User: The target is a HIT domain-containing protein from Methanobacteriales: MIILAPDQRNLGTCVVALKRDEKELSRLKDEEWADFSQLVKKLESAMRKAFNSTHFNWGCLMNSAYQEDPPCPHLHWHFIPRYKNPVEFNGKIFDDPCFGKSTMYNRDPPIKLSSNFKTEIKKHILKYLKLKSGRDDKST

The starting nanobody, numbered sequentially, is: QLQLVESGGGLVQAGGSLRLSCTASGSDLYMGWFRQGPGKEREFVAYIWPSDMSQYYADSVKGRFTISRDNAKNTLYLQMNSLKSEDTAVYYCAAASIEGFGKRVWGKGTRVTVSS

Computed backbone of the complex, before any changes:
Amino acid sequence: MIILAPDQRNLGTCVVALKRDEKELSRLKDEEWADFSQLVKKLESAMRKAFNSTHFNWGCLMNSAYQEDPPCPHLHWHFIPRYKNPVEFNGKIFDDPCFGKSTMYNRDPPIKLSSNFKTEIKKHILKYLKLKSGRDDKST
Amino acid sequence: QLQLVESGGGLVQAGGSLRLSCTASGSDLYMGWFRQGPGKEREFVAYIWPSDMSQYYADSVKGRFTISRDNAKNTLYLQMNSLKSEDTAVYYCAAASIEGFGKRVWGKGTRVTVSS
């Protein structure tokens, strides 16, 4: 499951969530590792084509779940495209003022976009995912 | 403000059925049911993903319980069939917040007691 993040300071930032209930990365099944490997290839390629992303940060960071007692984590990854150069999309310029450093040093306010704008981001990403992915279960 | 209200708990004999309801709105991620039995830790029961309506179940309830959502009523359901004494628990509705993935909003729970 790929979900566009609410904060788009880095254009195309997503959360990748396991659909199955699982709390720990070490308990991921072998077939789920293989699926994740294919997803990484497709998603990175799609972001390079859609937005000219320079590189990508991946993090399995579940800190928010441990603010609750008892904690109830759900396995997911943060996916953060990084940009050496500004990118224009849908009339807005996006940049990465912390390029070359951790995004934790970004002091800018979050960029929360309208539902319509987020839909256009999703459509643009999906265009390049479909060109690469060709769903094999439809053809079998 | 995501708010969750469960209903439909009660006393039922083994082999019986109950349907739990949870009124929820505004979740873009996933919704599900958890339960906590006497002297046990809270455990996963079922999820439903709102984007494609895909469903996932704990092995202990697979084939007996069905999760569903009525989007027109903003209501999550858990149909529990072939109930066993081991299903005795407080059942909680949960939804993931869009603001912080991995952090859940919980209902207050509804008690289900399965008598032998």
């Amino acid at each position: 499951m790929i979900i566009l993040a609410p904060d788009q300071r880095n254009l195309g930032t997503c959360v990748v969530a396991l659909k199955r209930d699982e709390k720990e990365l070490s308990r991921l099944k072998d077939e789920e590792w293989a699926d994740f490997s294919q997803l990484v290839k497709k998603l990175e390629s799609a972001m390079r084509k859609a937005f000219n992303s320079t590189h990508f940060n991946w993090g399995c960071l579940m800190n928010s779940a441990y603010q609750e007692d008892p904690p109830c984590p759900h396995l997911h990854w943060h996916f953060i495209p990084r940009y050496k150069n500004p990118v224009e999309f849908n009339g807005k310029i996006f940049d990465d003022p912390c390029f070359g450093k951790s995004t934790m040093y970004n002091r800018d306010p979050p960029i929360k976009l309208s539902s319509n704008f987020k839909t256009e981001i999703k459509k643009h990403i999906l265009k390049y995912l479909k060109l690469k992915s060709g769903r094999d279960d439809k053809s079998t | 403000q995501l708010q969750l209200v469960e209903s439909g708990g009660g006393l039922v004999q083994a082999g019986g059925s109950l349907r739990l309801s949870c009124t929820a709105s505004g979740s873009d991620l996933y919704m599900g049911w958890f339960r906590q039995g006497p002297g046990k830790e809270r455990e996963f029961v079922a999820y439903i993903w709102p984007s494609d309506m895909s469903q996932y179940y704990a092995d202990s309830v697979k084939g007996r319980f069905t999760i569903s959502r009525d989007n027109a009523k903003n209501t999550l359901y858990l149909q529990m069939n072939s109930l066993k004494s081991e299903d005795t628990a407080v059942y909680y509705c949960a939804a993931a917040s869009i603001e912080g993935f991995g952090k859940r909003v919980w209902g207050k729970g509804t008690r289900v007691t399965v008598s032998s």

Model: All structures and outcomes here are computed predictions, untested by experiment.

User: Determine whether binding rises after the binder mutation W49->T.

Model: No, predicted binding falls sharply. W49 lies against target M1, A17 and K19 and hydrogen-bonds to K19's backbone. With threonine, probably too small to span that patch, no reliable pose emerges.

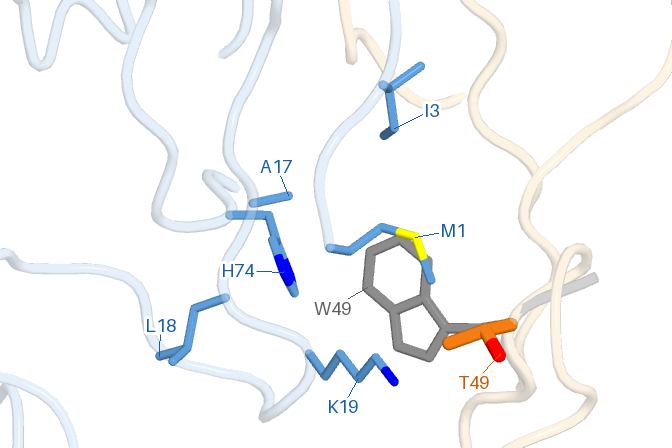
W49->T is overlaid on the earlier pose near target M1, A17 and K19, with the old side chain gray, the new orange and target residues blue. In every panel, a dashed line is a polar contact in that particular model; some don't hold up in repeat predictions, and the text doesn't count them.

User: Tell me plainly whether Y47->L/S54->D helps or harms binding.

Model: It helps greatly in the prediction, giving the best design so far. L47 still touches target D21, without tyrosine's hydrogen bond, while D54's carboxylate forms a salt bridge with target K19. Binder R104 gains a salt bridge to D21, and binder S51 loses its packing against target M1. This step alone cannot apportion the credit.

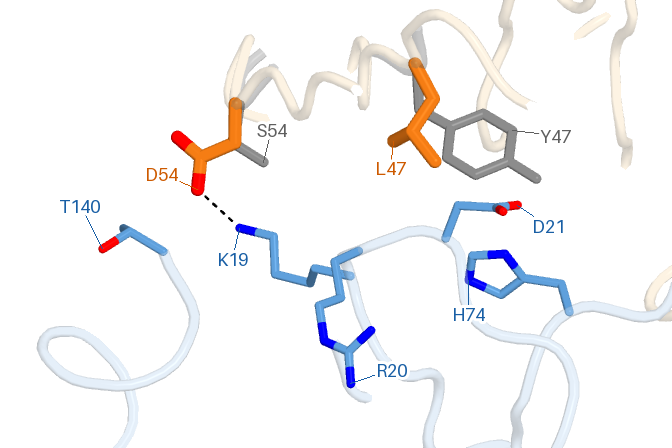
Y47->L/S54->D is shown with target K19, R20 and D21.

User: Keeping both, classify the effect of D52->Y/I98->L on binding as increased, decreased or unchanged.

Model: Greatly decreased, as modelled. D52 pairs with target K19, and I98 touches target I3 and P6. The variant cannot be placed reliably. Losing the charge may matter, but either mutation could be responsible.

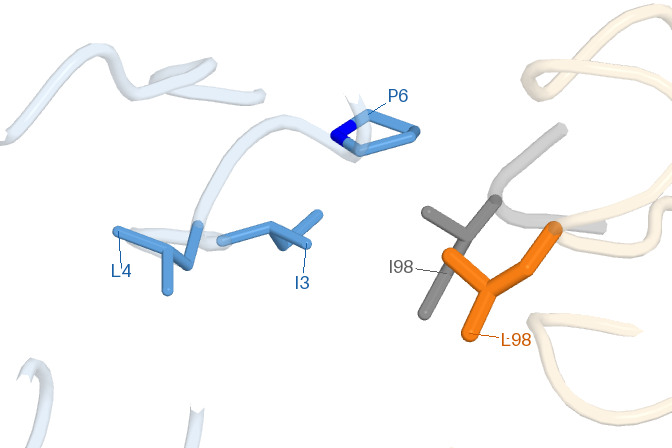
I98->L is overlaid on the earlier pose near target I3, L4 and P6.

User: What's the verdict on Y56->I?

Model: Unfavourable, with much weaker predicted binding. Y56 covers target K19 and R20, whereas isoleucine reaches only K19, suggesting the broad ring matters. Binder L47 also loses target D21, though binder E99 gains target P6.

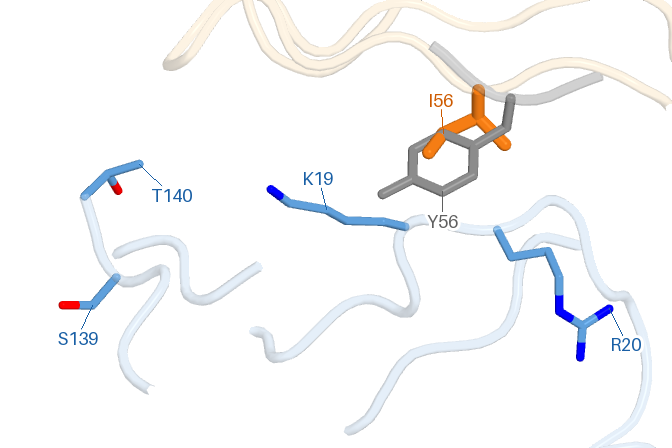
Y56->I is shown with target K19 and R20.

User: Verdict on K103->R?

Model: Neutral in the prediction, so K103 stays. Both long, positive side chains touch target S64 and E68 and hydrogen-bond to target Q67.

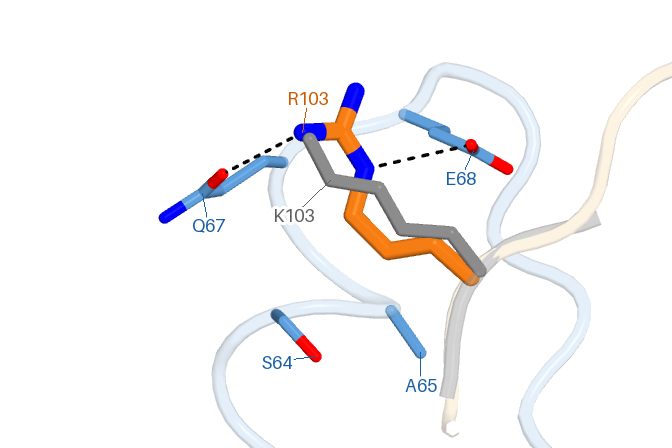
K103->R is shown with target S64, Q67 and E68.

User: Does Y56->R make the binder stick better?

Model: No, predicted binding is far worse. Arginine keeps no stable contact, perhaps repelled by target K19 and R20, where tyrosine rests. The binder shifts, losing W49's hydrogen bond and the contacts of L29 and F34 with target I3 and C72.

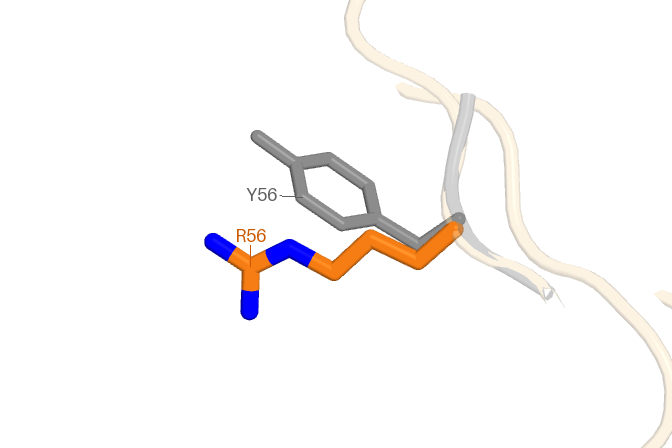
Y56->R is shown with the old binder overlaid on the new pose and no target residue near enough to draw.

User: Determine whether binding rises after D52->S.

Model: No, computed binding drops steeply. The salt bridge to target K19 disappears, and serine finds no lasting partner. Binder D54 and F101 also lose packing against target K19 and A17, respectively, so the charge pair probably steadies its surroundings.

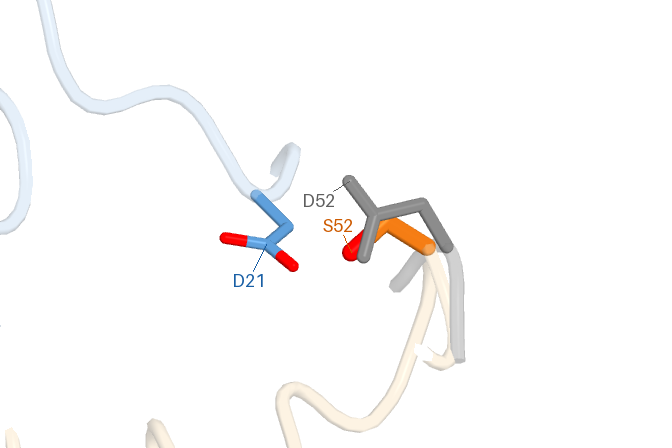
D52->S is shown near target D21, with the old binder overlaid on the new pose.

User: Tell me plainly whether L47->I/D52->N helps or harms.

Model: It harms predicted binding. Position 47 trades target D21 for R20, uncharged N52 only grazes target M1 and K19, and binder D54 stops packing against K19. The lost D52 salt bridge is a plausible cause, though not isolated here.

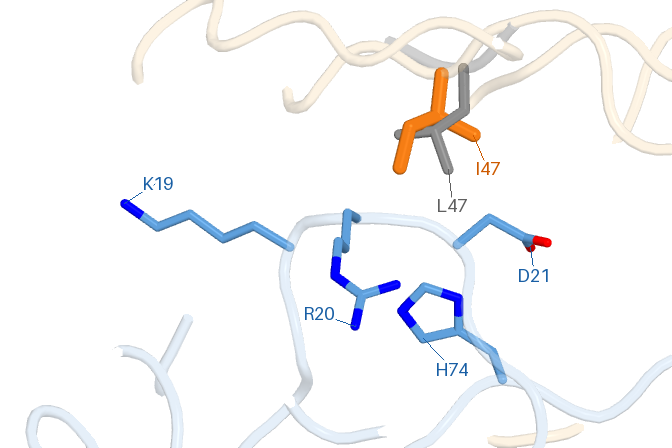
L47->I is shown with target R20 and D21.

User: Classify the effect of W49->R/G102->D on binding.

Model: Decreased heavily in the prediction, with no dependable pose. Arginine replaces the ring beside positive target K19, and aspartate adds charge where glycine skims target S64, A65 and H76. Either could be poorly tolerated.

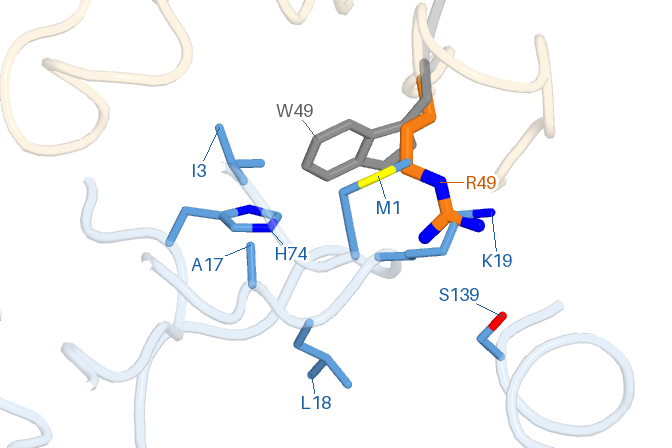
W49->R is overlaid on the earlier pose near target M1, A17 and K19.

User: What's the verdict on G102->F?

Model: Favourable: predicted binding improves, making this the best design so far. Where glycine hardly reaches the target, F102 nestles against its V15, A17, H74 and H76, a surface that seems to suit a hydrophobic ring. Binder F101 gives up V15, A17 and H76 for target H78, and binder W106 gains a hydrogen bond to target E68.

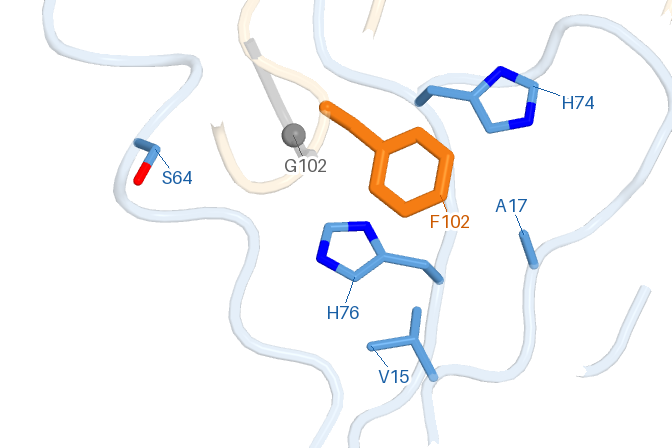
G102->F is shown with target V15, A17, H74 and H76.

User: With F102 kept, verdict on W49->N/F101->Y?

Model: Strongly detrimental, as modelled. W49 holds target M1 and K19, and F101 touches target H78, but the variant has no trustworthy pose. That fits the other W49 replacements, although Y101 may contribute.

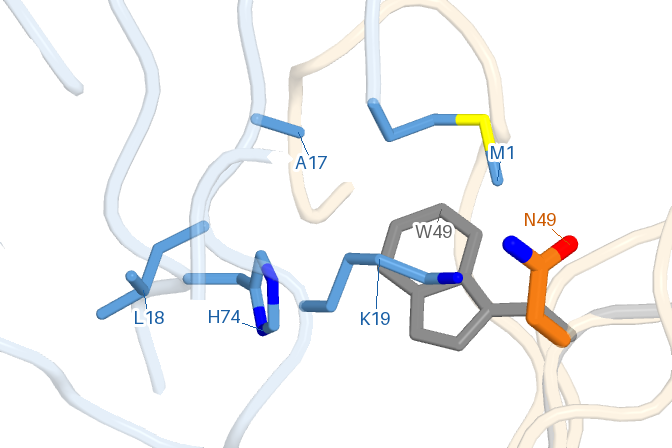
W49->N is overlaid on the earlier pose near target M1 and K19.

User: Does D54->S make the binder stick better?

Model: No, predicted binding stays roughly where it is, and D54 remains. Serine replaces the salt bridge and packing at target K19 with a hydrogen bond, which apparently suffices.

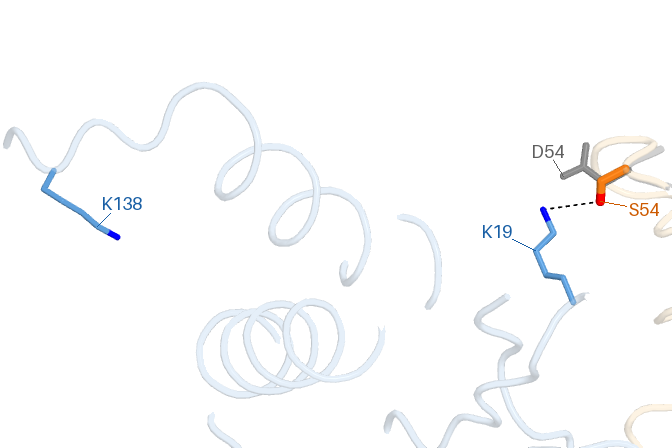
D54->S is shown with target K19 and K138.

User: Determine whether binding rises after K103->R, now alongside F102.

Model: No, it stays flat in the prediction, so K103 is retained. Arginine keeps the hydrogen bond to target Q67 and adds contact with target S64 and E68. Binder F101 gains target V15, but binder W106 loses its bond to E68, possibly offsetting those gains.

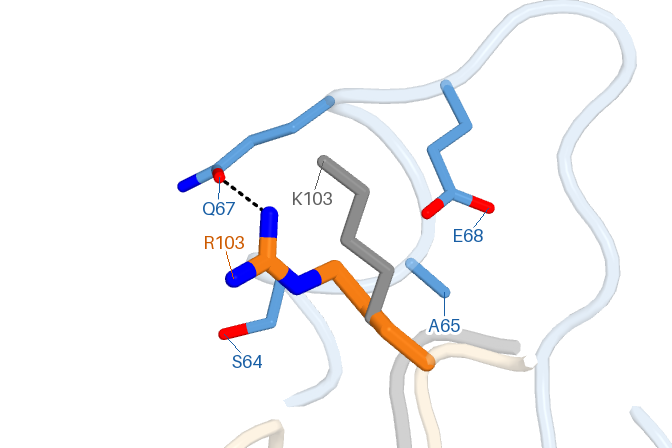
K103->R is shown with target S64, Q67 and E68.

User: Tell me plainly whether S51->V/K103->Y helps or harms.

Model: It harms predicted binding severely. Position 51 loses its faint touch on target M1. Position 103 abandons target Q67 for packing and a backbone hydrogen bond with target C72. Binder F101 moves from target H78 to I3, V15 and A17, while binder I98 and F102 lose V15. This rearrangement may be the cost, but neither mutation is tested alone.

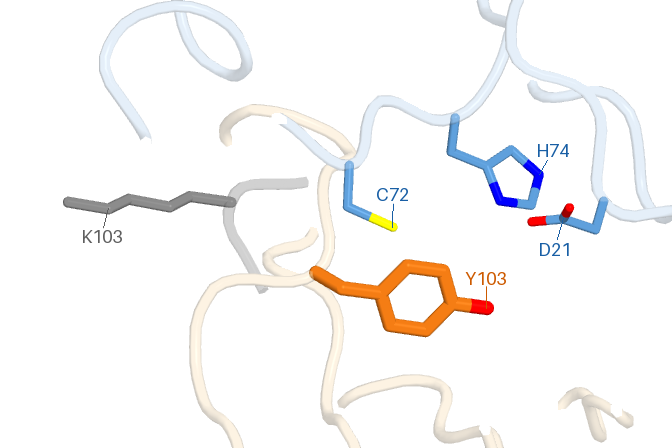
K103->Y is shown near target D21, C72 and H74, with the old binder overlaid on the new pose.

User: Classify the effect of L47->Y on binding.

Model: Greatly decreased, by prediction. Both residues touch target D21, and tyrosine even adds a hydrogen bond, so the contacts don't explain it. Since reverting D54 changes little, L47 probably supplies most of their joint gain.

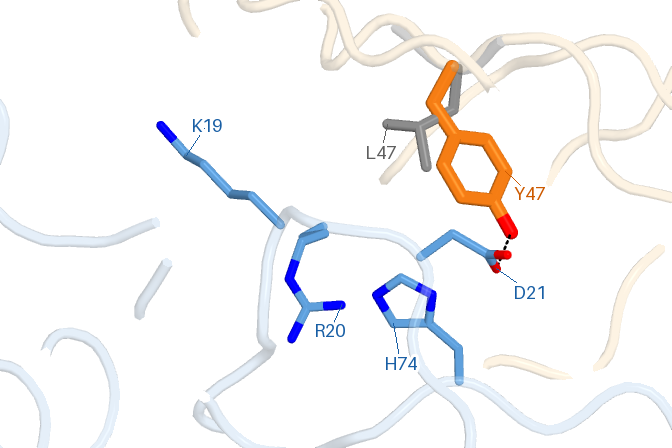
L47->Y is shown with target R20, D21 and H74.

User: Which design is best overall?

Model: The one carrying Y47->L/S54->D/G102->F, predicted to bind far better than the start, with moderate confidence in its interface: QLQLVESGGGLVQAGGSLRLSCTASGSDLYMGWFRQGPGKEREFVALIWPSDMDQYYADSVKGRFTISRDNAKNTLYLQMNSLKSEDTAVYYCAAASIEGFFKRVWGKGTRVTVSS

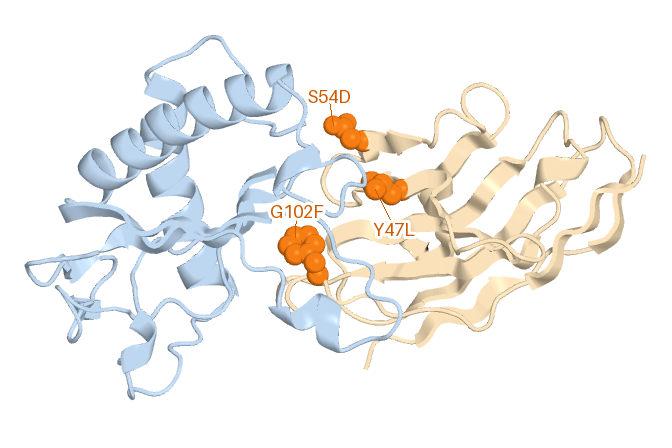
The final complex shows the target in pale blue and the binder in pale orange, with changed side chains as orange spheres.

User: What does this target want from a binder?

Model: The predictions favour surrounding target K19 with the binder's aromatic W49 and Y56 and negatively charged D52, while position 54 accepts aspartate or serine. They prefer leucine at 47 beside target D21, and phenylalanine at 102 against target V15, A17, H74 and H76. Lysine or arginine at 103 serves to hydrogen-bond with target Q67.

They disfavour tyrosine at 47, removing the charge at 52, and isoleucine or arginine at 56. Replacing W49 also looks costly, as every variant lacking it loses a reliable predicted pose.